The target was the flagellar protein FliL from Tumebacillus.

Target sequence: MFGAKSADEPKVPSAKELLASQFDIGKMTTNLAGNSLIQATISIQGDSSKMKTELEERKVQVRDIINAVLHKTTQADLEKAEGIELLKVNLIGELNKVMLEGKVTNVYISDIVVQ

Starting minibinder sequence: MSEAERELERLFSEIEEEYKSKIVRVVLNVLRSFLEMEITSEERLENYEEGMEELVRQFLKDYLSEEEMEKLIKAMRKVLREKYRERNQ

Folding the sequences together gives this model.
């Protein structure tokens, strides 16, 4: 074994471990750029239960960050093949600029309706 | 702009040119935005390093080899640590 630090193979966390570190925002409704309305169900995956606690404590800031990203996103952006992935990149990046107890590793976006 | 920052920006440009992908471009722009953040403590430095590394490994793994990802991550850490040291002189 060399790459001694590479011997720290990524462990696939159990569903229980993921859930313990996940903060459910729930349903959000806001405007996209260009005045379309988006509604989506959003959950944020942290890397530990400490991150879940921080996300809960910062939930107003977290919702504000999500709104700010969505307000810069157009309906056309979301309709592209990679649109949701690009939105996740932006959300993960902006959220991680404010977290102190660890990092956001994913954002789950479901039940998307654009009007 | 420091030599480390110039080297990192050169690496970003090379990656964008090689892969011509919206995902790559957006990820690199987000990484650039991390480099604009003020780094006020070692804890924030470490969190920014981890956040940037996560973006690279999660979203660039289908474009960059492990060697390329490690090179990018090391270059970003060098810039972040340089910025932290300059602020805390």
């Amino acid at each position: 074994m060399f790459g001694a630090k590479s011997a720290d193979e990524p462990k696939v966390p159990s569903a229980k471990e993921l859930l313990a570190s996940q903060f459910d925002i729930g349903k959000m409704t806001t405007n996209l750029a260009g005045n379309s309305l988006i509604q989506a169900t959003i959950s944020i995956q942290g890397d530990s239960s400490k991150m879940k606690t921080e996300l809960e404590e910062r939930k107003v800031q977290v919702r504000d960050i999500i709104n700010a990203v969505l307000h810069k996103t157009t309906q056309a952006d979301l309709e592209k093949a990679e649109g949701i992935e690009l939105l996740k990149v932006n959300l993960i990046g902006e959220l991680n600029k404010v977290m102190l107890e660890g990092k956001v590793t994913n954002v789950y976006i479901s039940d998307i309706v654009v009007q | 702009m420091s030599e480390a920052e110039r080297e990192l920006e050169r690496l970003f440009s090379e990656i964008e040119e090689e892969y011509k992908s919206k995902i790559v471009r957006v990820v690199l722009n987000v990484l650039r935005s991390f480099l604009e953040m003020e780094i006020t403590s070692e804890e924030r430095l470490e969190n920014y390093e981890e956040g940037m590394e996560e973006l690279v490994r999660q979203f660039l793994k289908d474009y960059l080899s492990e060697e390329e990802m490690e090179k990018l991550i090391k270059a970003m850490r060098k810039v972040l640590r340089e910025k932290y040291r300059e602020r805390n002189q």

All structures and effects on binding described here were computational predictions, and none was measured.

In the first trial, the binder substitutions I23A and E54A were set against the starting design, and the predicted advantage lay heavily with the start. Binder Ile23, in helix 2, had rested against target Glu82 and Leu86, and binder Glu54, in helix 3, against target Lys103 and Thr105. The variant could not be placed reliably on the target. Trimming both side chains to methyl groups may have removed support at separate parts of the interface.

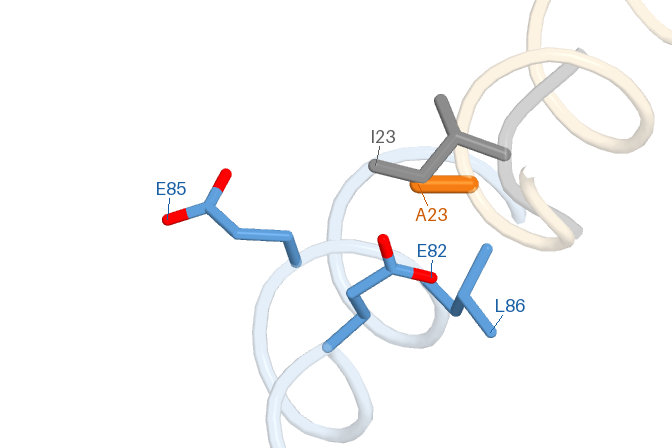
I23A is shown with target Glu82, Glu85 and Leu86, with the old side chain in gray, the new one in orange and target residues in blue. The close-ups each come from a single predicted structure, whose polar contacts are dashed; the text follows the consensus of the predictions, so the two can differ.

Introducing I23L and E38P greatly decreased the predicted affinity, and again no dependable bound structure emerged. Leucine preserved the hydrophobic character of binder position 23 while moving its branch point. Binder Glu38 lay in a loop and had no lasting contact with the target, but proline restricts the backbone and could have altered how the flanking helices were presented. The trial did not separate these effects.

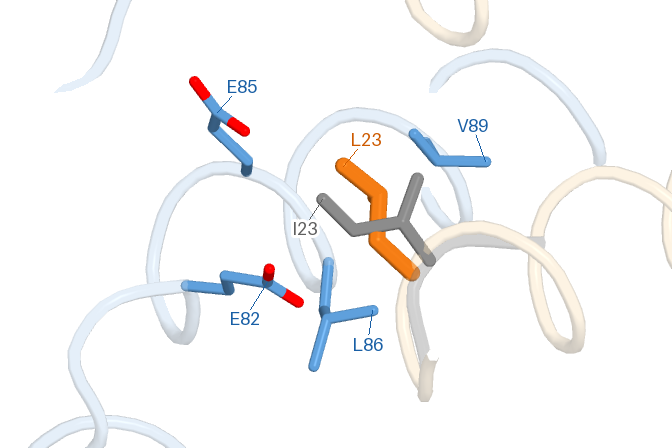
I23L is shown with target Glu82, Glu85, Leu86 and Val89.

The binder carrying E50R and F59L was predicted to fall far short of the starting design, and its position on the target was uncertain. Arginine removed the negative charge of binder Glu50, which had been near target Asp47. Binder Phe59, however, had spread its ring across target Glu85, Lys88, Val89 and Ile92, a surface that the smaller leucine may have been unable to cover.

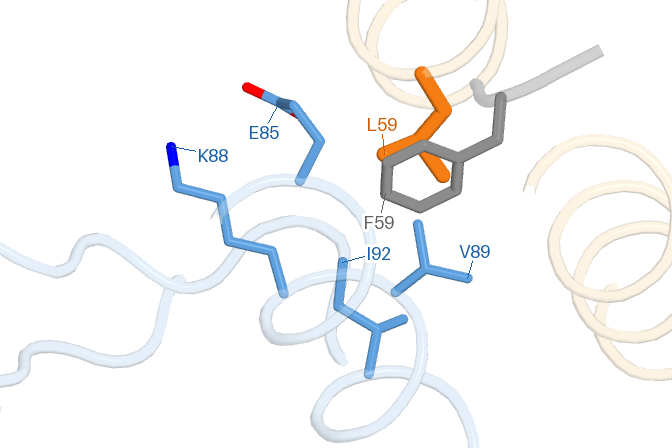
F59L is shown with target Glu85, Lys88, Val89 and Ile92.

For E43K and G51T, both in helix 3, the computed verdict on binding was favorable. Binder Glu43 had sat near the like-charged target Glu101, whereas lysine only brushed that residue and target Leu100, so any benefit probably came from relieving repulsion. Binder Thr51 settled against target Asn96, which glycine had scarcely reached. Although binder Glu54 lost its hold on target Thr105, the variant became the running best.

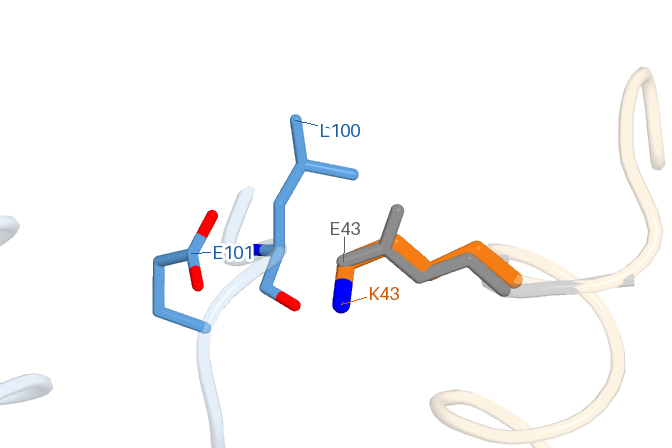
E43K is shown with target Leu100 and Glu101.

When I23L and E54D were weighed against this running best, the predicted advantage went to the variant, and both were kept. Binder Asp54 formed a salt bridge with target Lys103, which the longer glutamate had only grazed. Binder Leu23 lay against target Glu82 and Leu86, where isoleucine had met Glu85 and Leu86. Binder Val30 also gained contact with target Asn90, while binder Arg44 slipped off target Leu100. The acceptance of leucine here suggested that proline had been the likelier liability in the second trial.

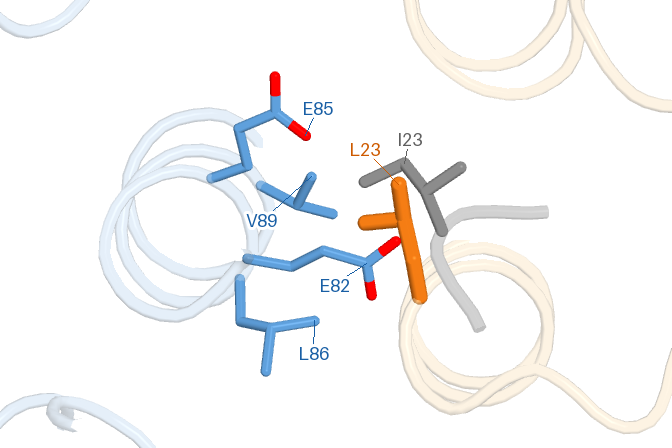
I23L is shown beside target Glu82, Glu85, Leu86 and Val89.

Adding V27Y and D54E sharply lowered the expected affinity and left no trustworthy model of the complex. Binder Val27 had made a compact hydrophobic contact with target Val89, where a large phenolic ring may not have fitted. The return to glutamate also lengthened the side chain that had paired with target Lys103.

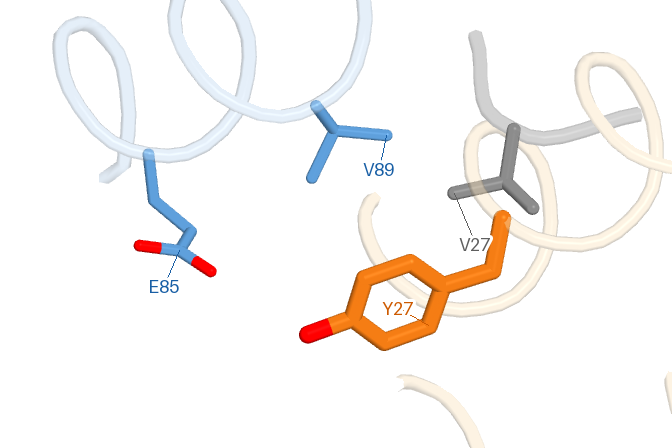
V27Y is shown with target Glu85 and Val89.

A variant bearing V27F and D54E underperformed the running best by a wide margin in predicted binding. Binder Phe27 still met target Val89, and binder Glu54 kept the salt bridge to target Lys103. The losses lay elsewhere, between binder Val30 and target Asn90 and between binder Tyr48 and target Lys97. An aromatic ring at position 27 may have shifted the binder's seating, but neither aromatic residue was tested without D54E.

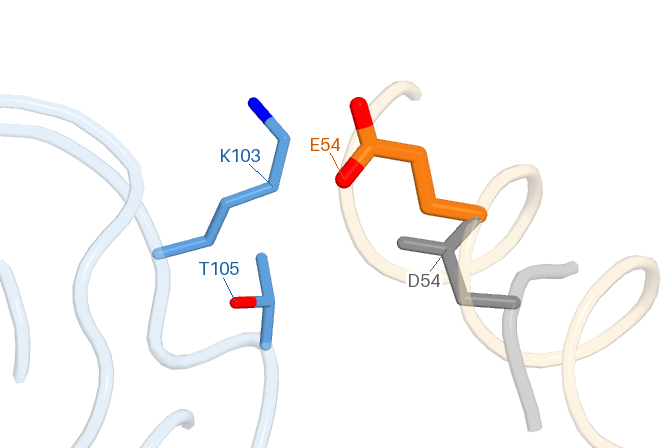
D54E is shown with target Lys103 and Thr105.

For V26S and M37E, the predicted verdict was neutral, and neither was retained. Binder Val26 had leaned on target Leu86, while serine only skimmed target Leu86, Val89 and Asn90. In the binder's loop, Glu37 lay along target Lys97 much as methionine had. Binder Val30 lost contact with target Asn90, and binder Tyr48 lost a hydrogen bond to the backbone of target Lys97. Either these losses mattered little or the substitutions offset each other.

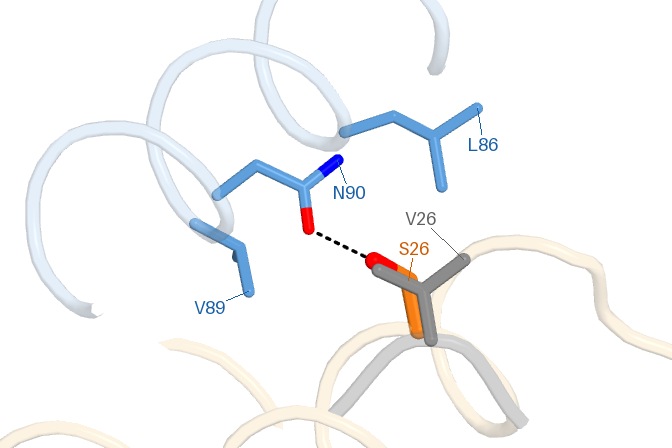
V26S is shown with target Leu86, Val89 and Asn90.

Compared with the running best, M37E with Y63K held the advantage in modelled binding, and both were carried forward. This time binder Glu37 added a salt bridge to its contact with target Lys97. Binder Lys63, also in a loop, paired with target Glu82, which tyrosine had hardly reached. Binder Thr51 gained a hydrogen bond to target Asn96, and binder Val26 and Leu55 closed onto target Val89, although binder Tyr48 lost its backbone bond to target Lys97. Complementary charges at separate ends of the target helix plausibly helped to seat the residues between them.

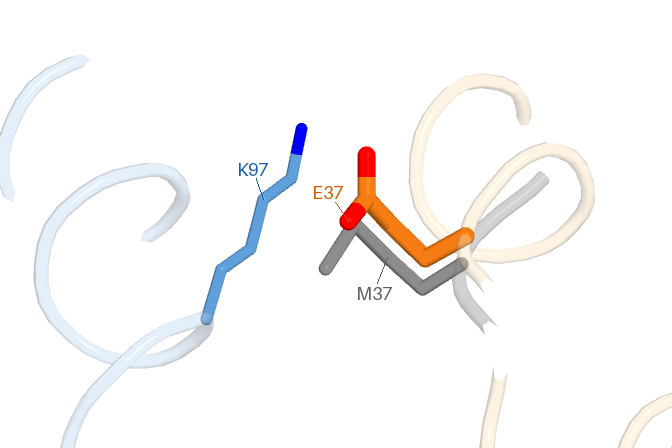
M37E is shown with target Lys97.

Introducing Y48M and D54E greatly reduced the computed affinity. The ring of binder Tyr48 had lain against target Lys97, but methionine found no stable partner. Binder Glu54 only grazed target Lys103, giving up the salt bridge made by aspartate. Binder Leu23, Thr51 and Leu55 also lost interactions, which suggested a general loosening that could not be assigned to either substitution alone.

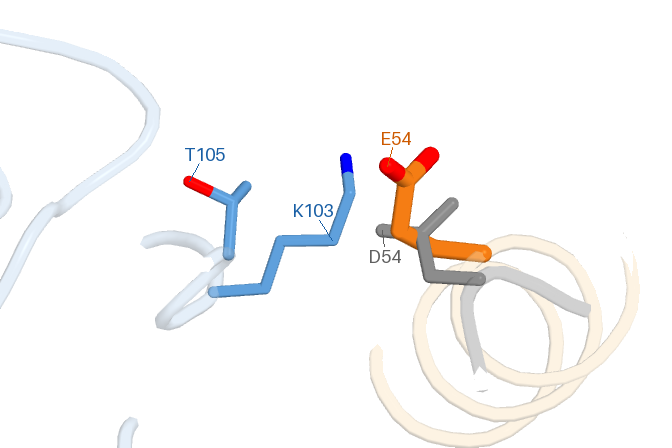
D54E is shown beside target Lys103 and Thr105.

The binder with L55Q and F59I was predicted to bind far less well than the running best, and it had no well-defined placement. Binder Leu55 and Phe59 had together covered target Val89 and Ile92, with the ring also reaching target Glu85. A polar amide and a smaller, branched side chain were probably poor replacements over this largely hydrophobic patch.

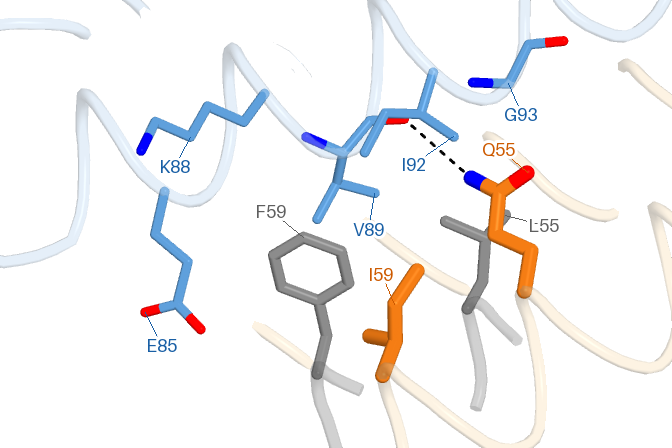
F59I and L55Q are shown with target Glu85, Lys88, Val89, Ile92 and Gly93.

On S33Q and Q58N, the computed verdict was strongly unfavorable. Binder Gln33 preserved serine's hydrogen bond to target Lys97 and added close contact with it. The shorter binder Asn58, however, lost the bond that glutamine had made to the backbone of target Thr105. The hydrogen bond from binder Thr51 to target Asn96 and the contact of binder Leu55 with target Val89 also disappeared. Either lost reach at position 58 or added bulk at 33 could have disturbed the fit.

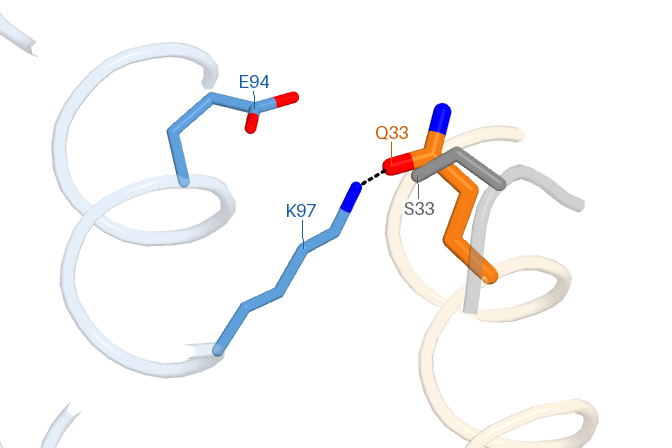
S33Q is shown with target Glu94 and Lys97.

Between the variant with S21H and R44L and the running best, the prediction strongly favored the running best. Binder loop position 21 remained at the fringe of target Glu82. Binder Arg44 had donated a hydrogen bond to the backbone of target Lys97, which a leucine side chain cannot do, and Leu44 merely brushed target Lys97, Met99 and Leu100. Binder Val26 also parted from target Val89. The missing hydrogen bond was the most evident explanation, though it was not isolated.

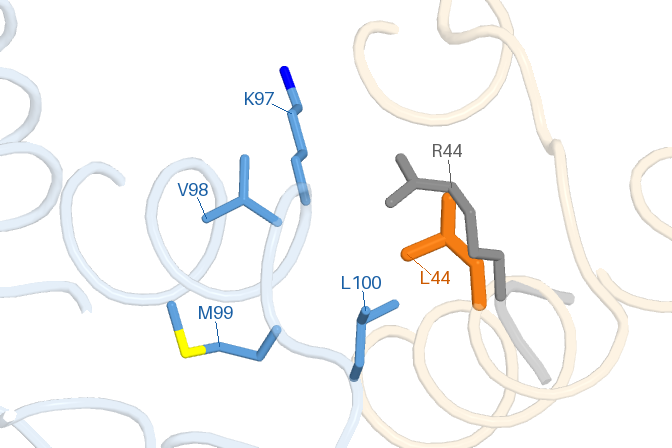
R44L is shown with target Lys97, Val98, Met99 and Leu100.

Bringing K22E and K43R into the binder decreased its predicted affinity. Binder Lys22 had formed a salt bridge with target Asp77 while lying near target Lys80, and glutamate simply exchanged the attractive partner for the repulsive one and vice versa. Binder Arg43 gained a hydrogen bond to the backbone of target Leu100, but binder Glu50 came close to the like-charged target Asp47. These mixed changes did not clearly explain the decline.

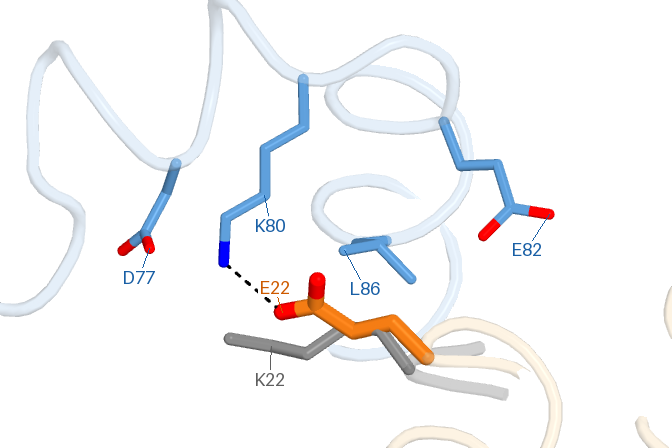
K22E is shown with target Asp77, Lys80, Glu82 and Leu86.

The binder carrying V26A and M52A outperformed the running best in predicted binding and replaced it. Binder Ala26 kept contact with target Leu86 but released Val89, and binder position 52 had no consistent target contact before or after. Binder Arg44 gained a hydrogen bond to the backbone of target Asn96, while binder Leu23 and Leu55 withdrew from target Leu86 and Val89, respectively. Smaller side chains may have let the helices settle differently, but the contacts alone did not account for the gain.

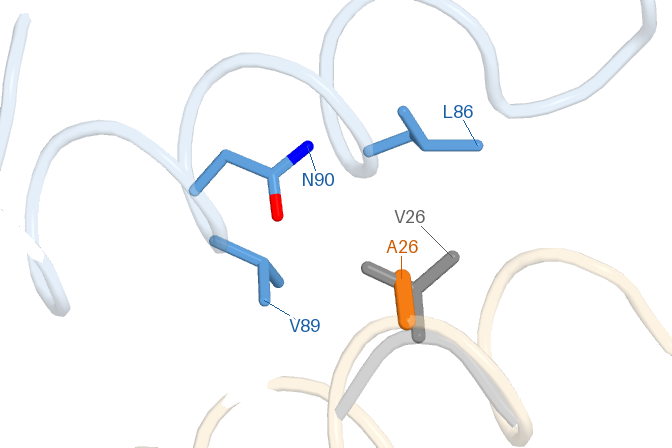
V26A is shown with target Leu86, Val89 and Asn90.

For L23E and Q58E, the modelled effect on binding was very unfavorable. Binder Leu23 had rested against target Glu82 and Glu85. Glutamate touched target Glu82 and Leu86, bringing negative charge into an acidic neighborhood, which may explain why binder Lys63 lost its salt bridge to target Glu82. Binder Glu58 gave up glutamine's faint contact with target Thr105 and Asn106. Binder Phe59 also left target Lys88, and binder Arg44 lost its bond to target Asn96.

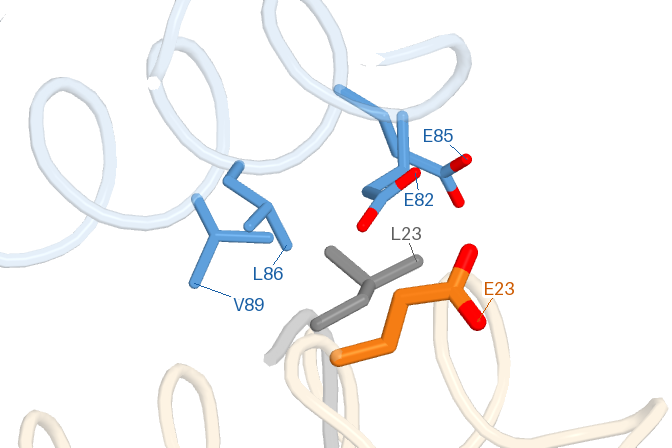
L23E is shown with target Glu82, Glu85, Leu86 and Val89.

Set against the running best, F34V with K63R was at a predicted disadvantage. Binder Phe34 had covered target Gly93 and Lys97, whereas valine made no persistent contact. Binder Arg63 preserved the salt bridge to target Glu82, so the missing ring seemed the likelier cause, especially as glycine leaves room on a helix for a large partner. Binder Arg44 again lost its bond to target Asn96, and gains that included hydrogen bonds from binder Gln58 to target Thr105 and Asn106 did not compensate.

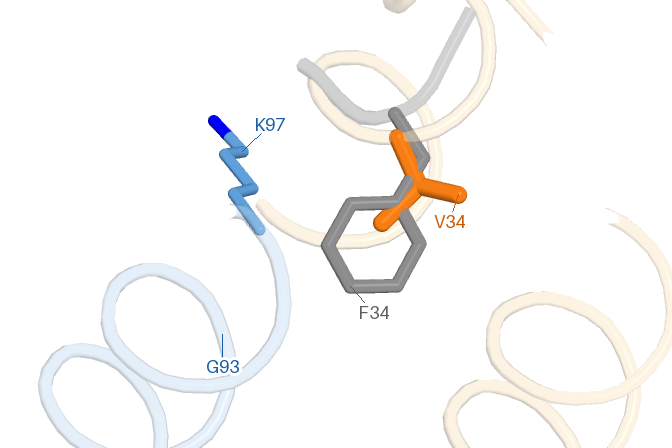
F34V is shown with target Gly93 and Lys97.

Introducing V30A and L55F cut the expected affinity steeply. Binder Ala30 scarcely reached target Val89, against which valine had nestled. Binder Phe55 extended beyond leucine's contact with target Ile92 to Val89 and Gly93. Binder Leu23 and Asn47 gained contacts too, but binder Phe34 and Tyr48 both came away from target Lys97, and binder Arg44 lost its bond to target Asn96. Redistributing bulk in the center may have tilted the binder away from these partners.

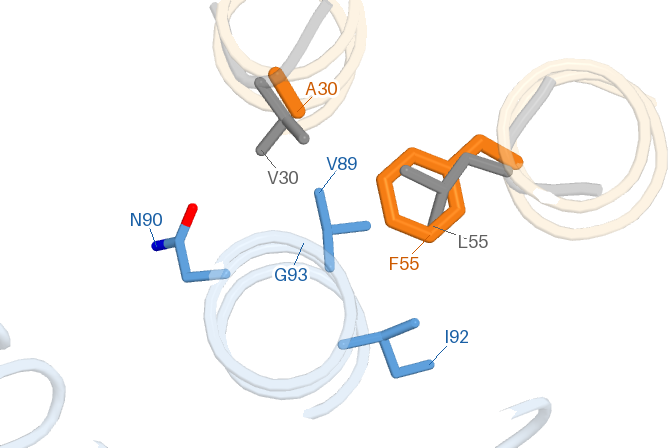
L55F and V30A are shown with target Val89, Asn90, Ile92 and Gly93.

A variant with V27I and E50P fell far below the running best in computed binding. Binder Ile27 maintained the contact with target Val89. Binder Pro50 still touched target Lys103 but could not reproduce the salt bridge that glutamate had by then formed. Proline also lacks the amide hydrogen needed within a helix, and distortion of helix 3 would fit the loss of interactions between binder Lys43 and target Glu101, and between binder Arg44 and Thr51 and target Asn96.

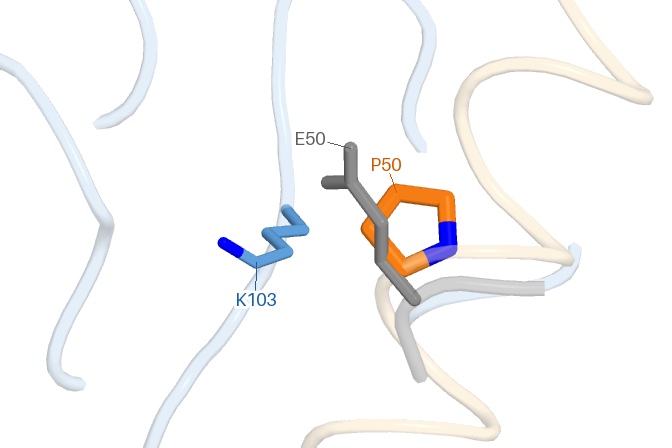
E50P is shown with target Lys103.

The best design overall was therefore the one from the fifteenth trial, carrying I23L, V26A, M37E, E43K, G51T, M52A, E54D and Y63K. It was predicted to bind far better than the start, and its interface was modelled with confidence.

Final sequence: MSEAERELERLFSEIEEEYKSKLVRAVLNVLRSFLEEEITSEKRLENYEETAEDLVRQFLKDKLSEEEMEKLIKAMRKVLREKYRERNQ

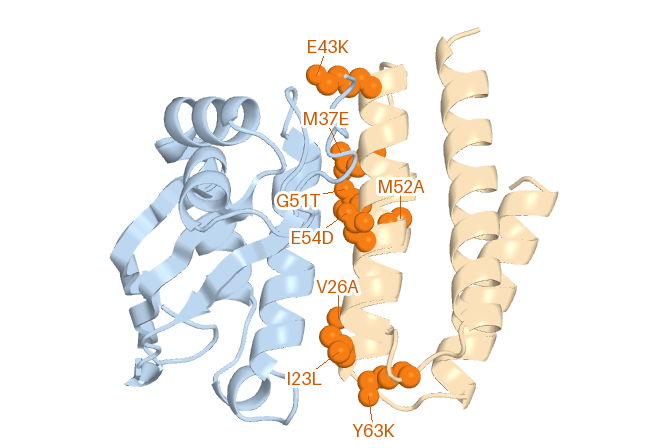
The whole final complex is shown with the target in pale blue, the binder in pale orange and the side chains that differ from the start as orange spheres.

Because substitutions came in pairs, the preferences of single positions remained inferences. The predictions favored a closely fitted hydrophobic center, with binder Val27, Val30, Leu55 and Phe59 over target Val89 and Ile92, leucine at binder position 23, and as little as alanine at 26. Around target Lys97, they favored the aromatic rings of binder Phe34 and Tyr48, accompanied by a small hydrogen-bonding Ser33 and an acidic Glu37. Binder Arg44 supplied hydrogen bonds to the target backbone at Asn96, Lys97 and Met99, and binder Thr51 both touched and bonded to target Asn96. Toward the edges, the preferred charges complemented the target's: binder Lys43 near target Glu101, binder Glu50 and the short Asp54 against target Lys103, and binder Lys63 against target Glu82.

The predictions argued against aromatic bulk at binder positions 27 and 55, a polar residue at 55, removal of the rings at 34, 48 and 59, loss of the hydrogen-bond donor at 44, an acid at 23, and proline at 38 or 50. An added local contact was a poor guide on its own, since several variants gained one while losing others across the interface.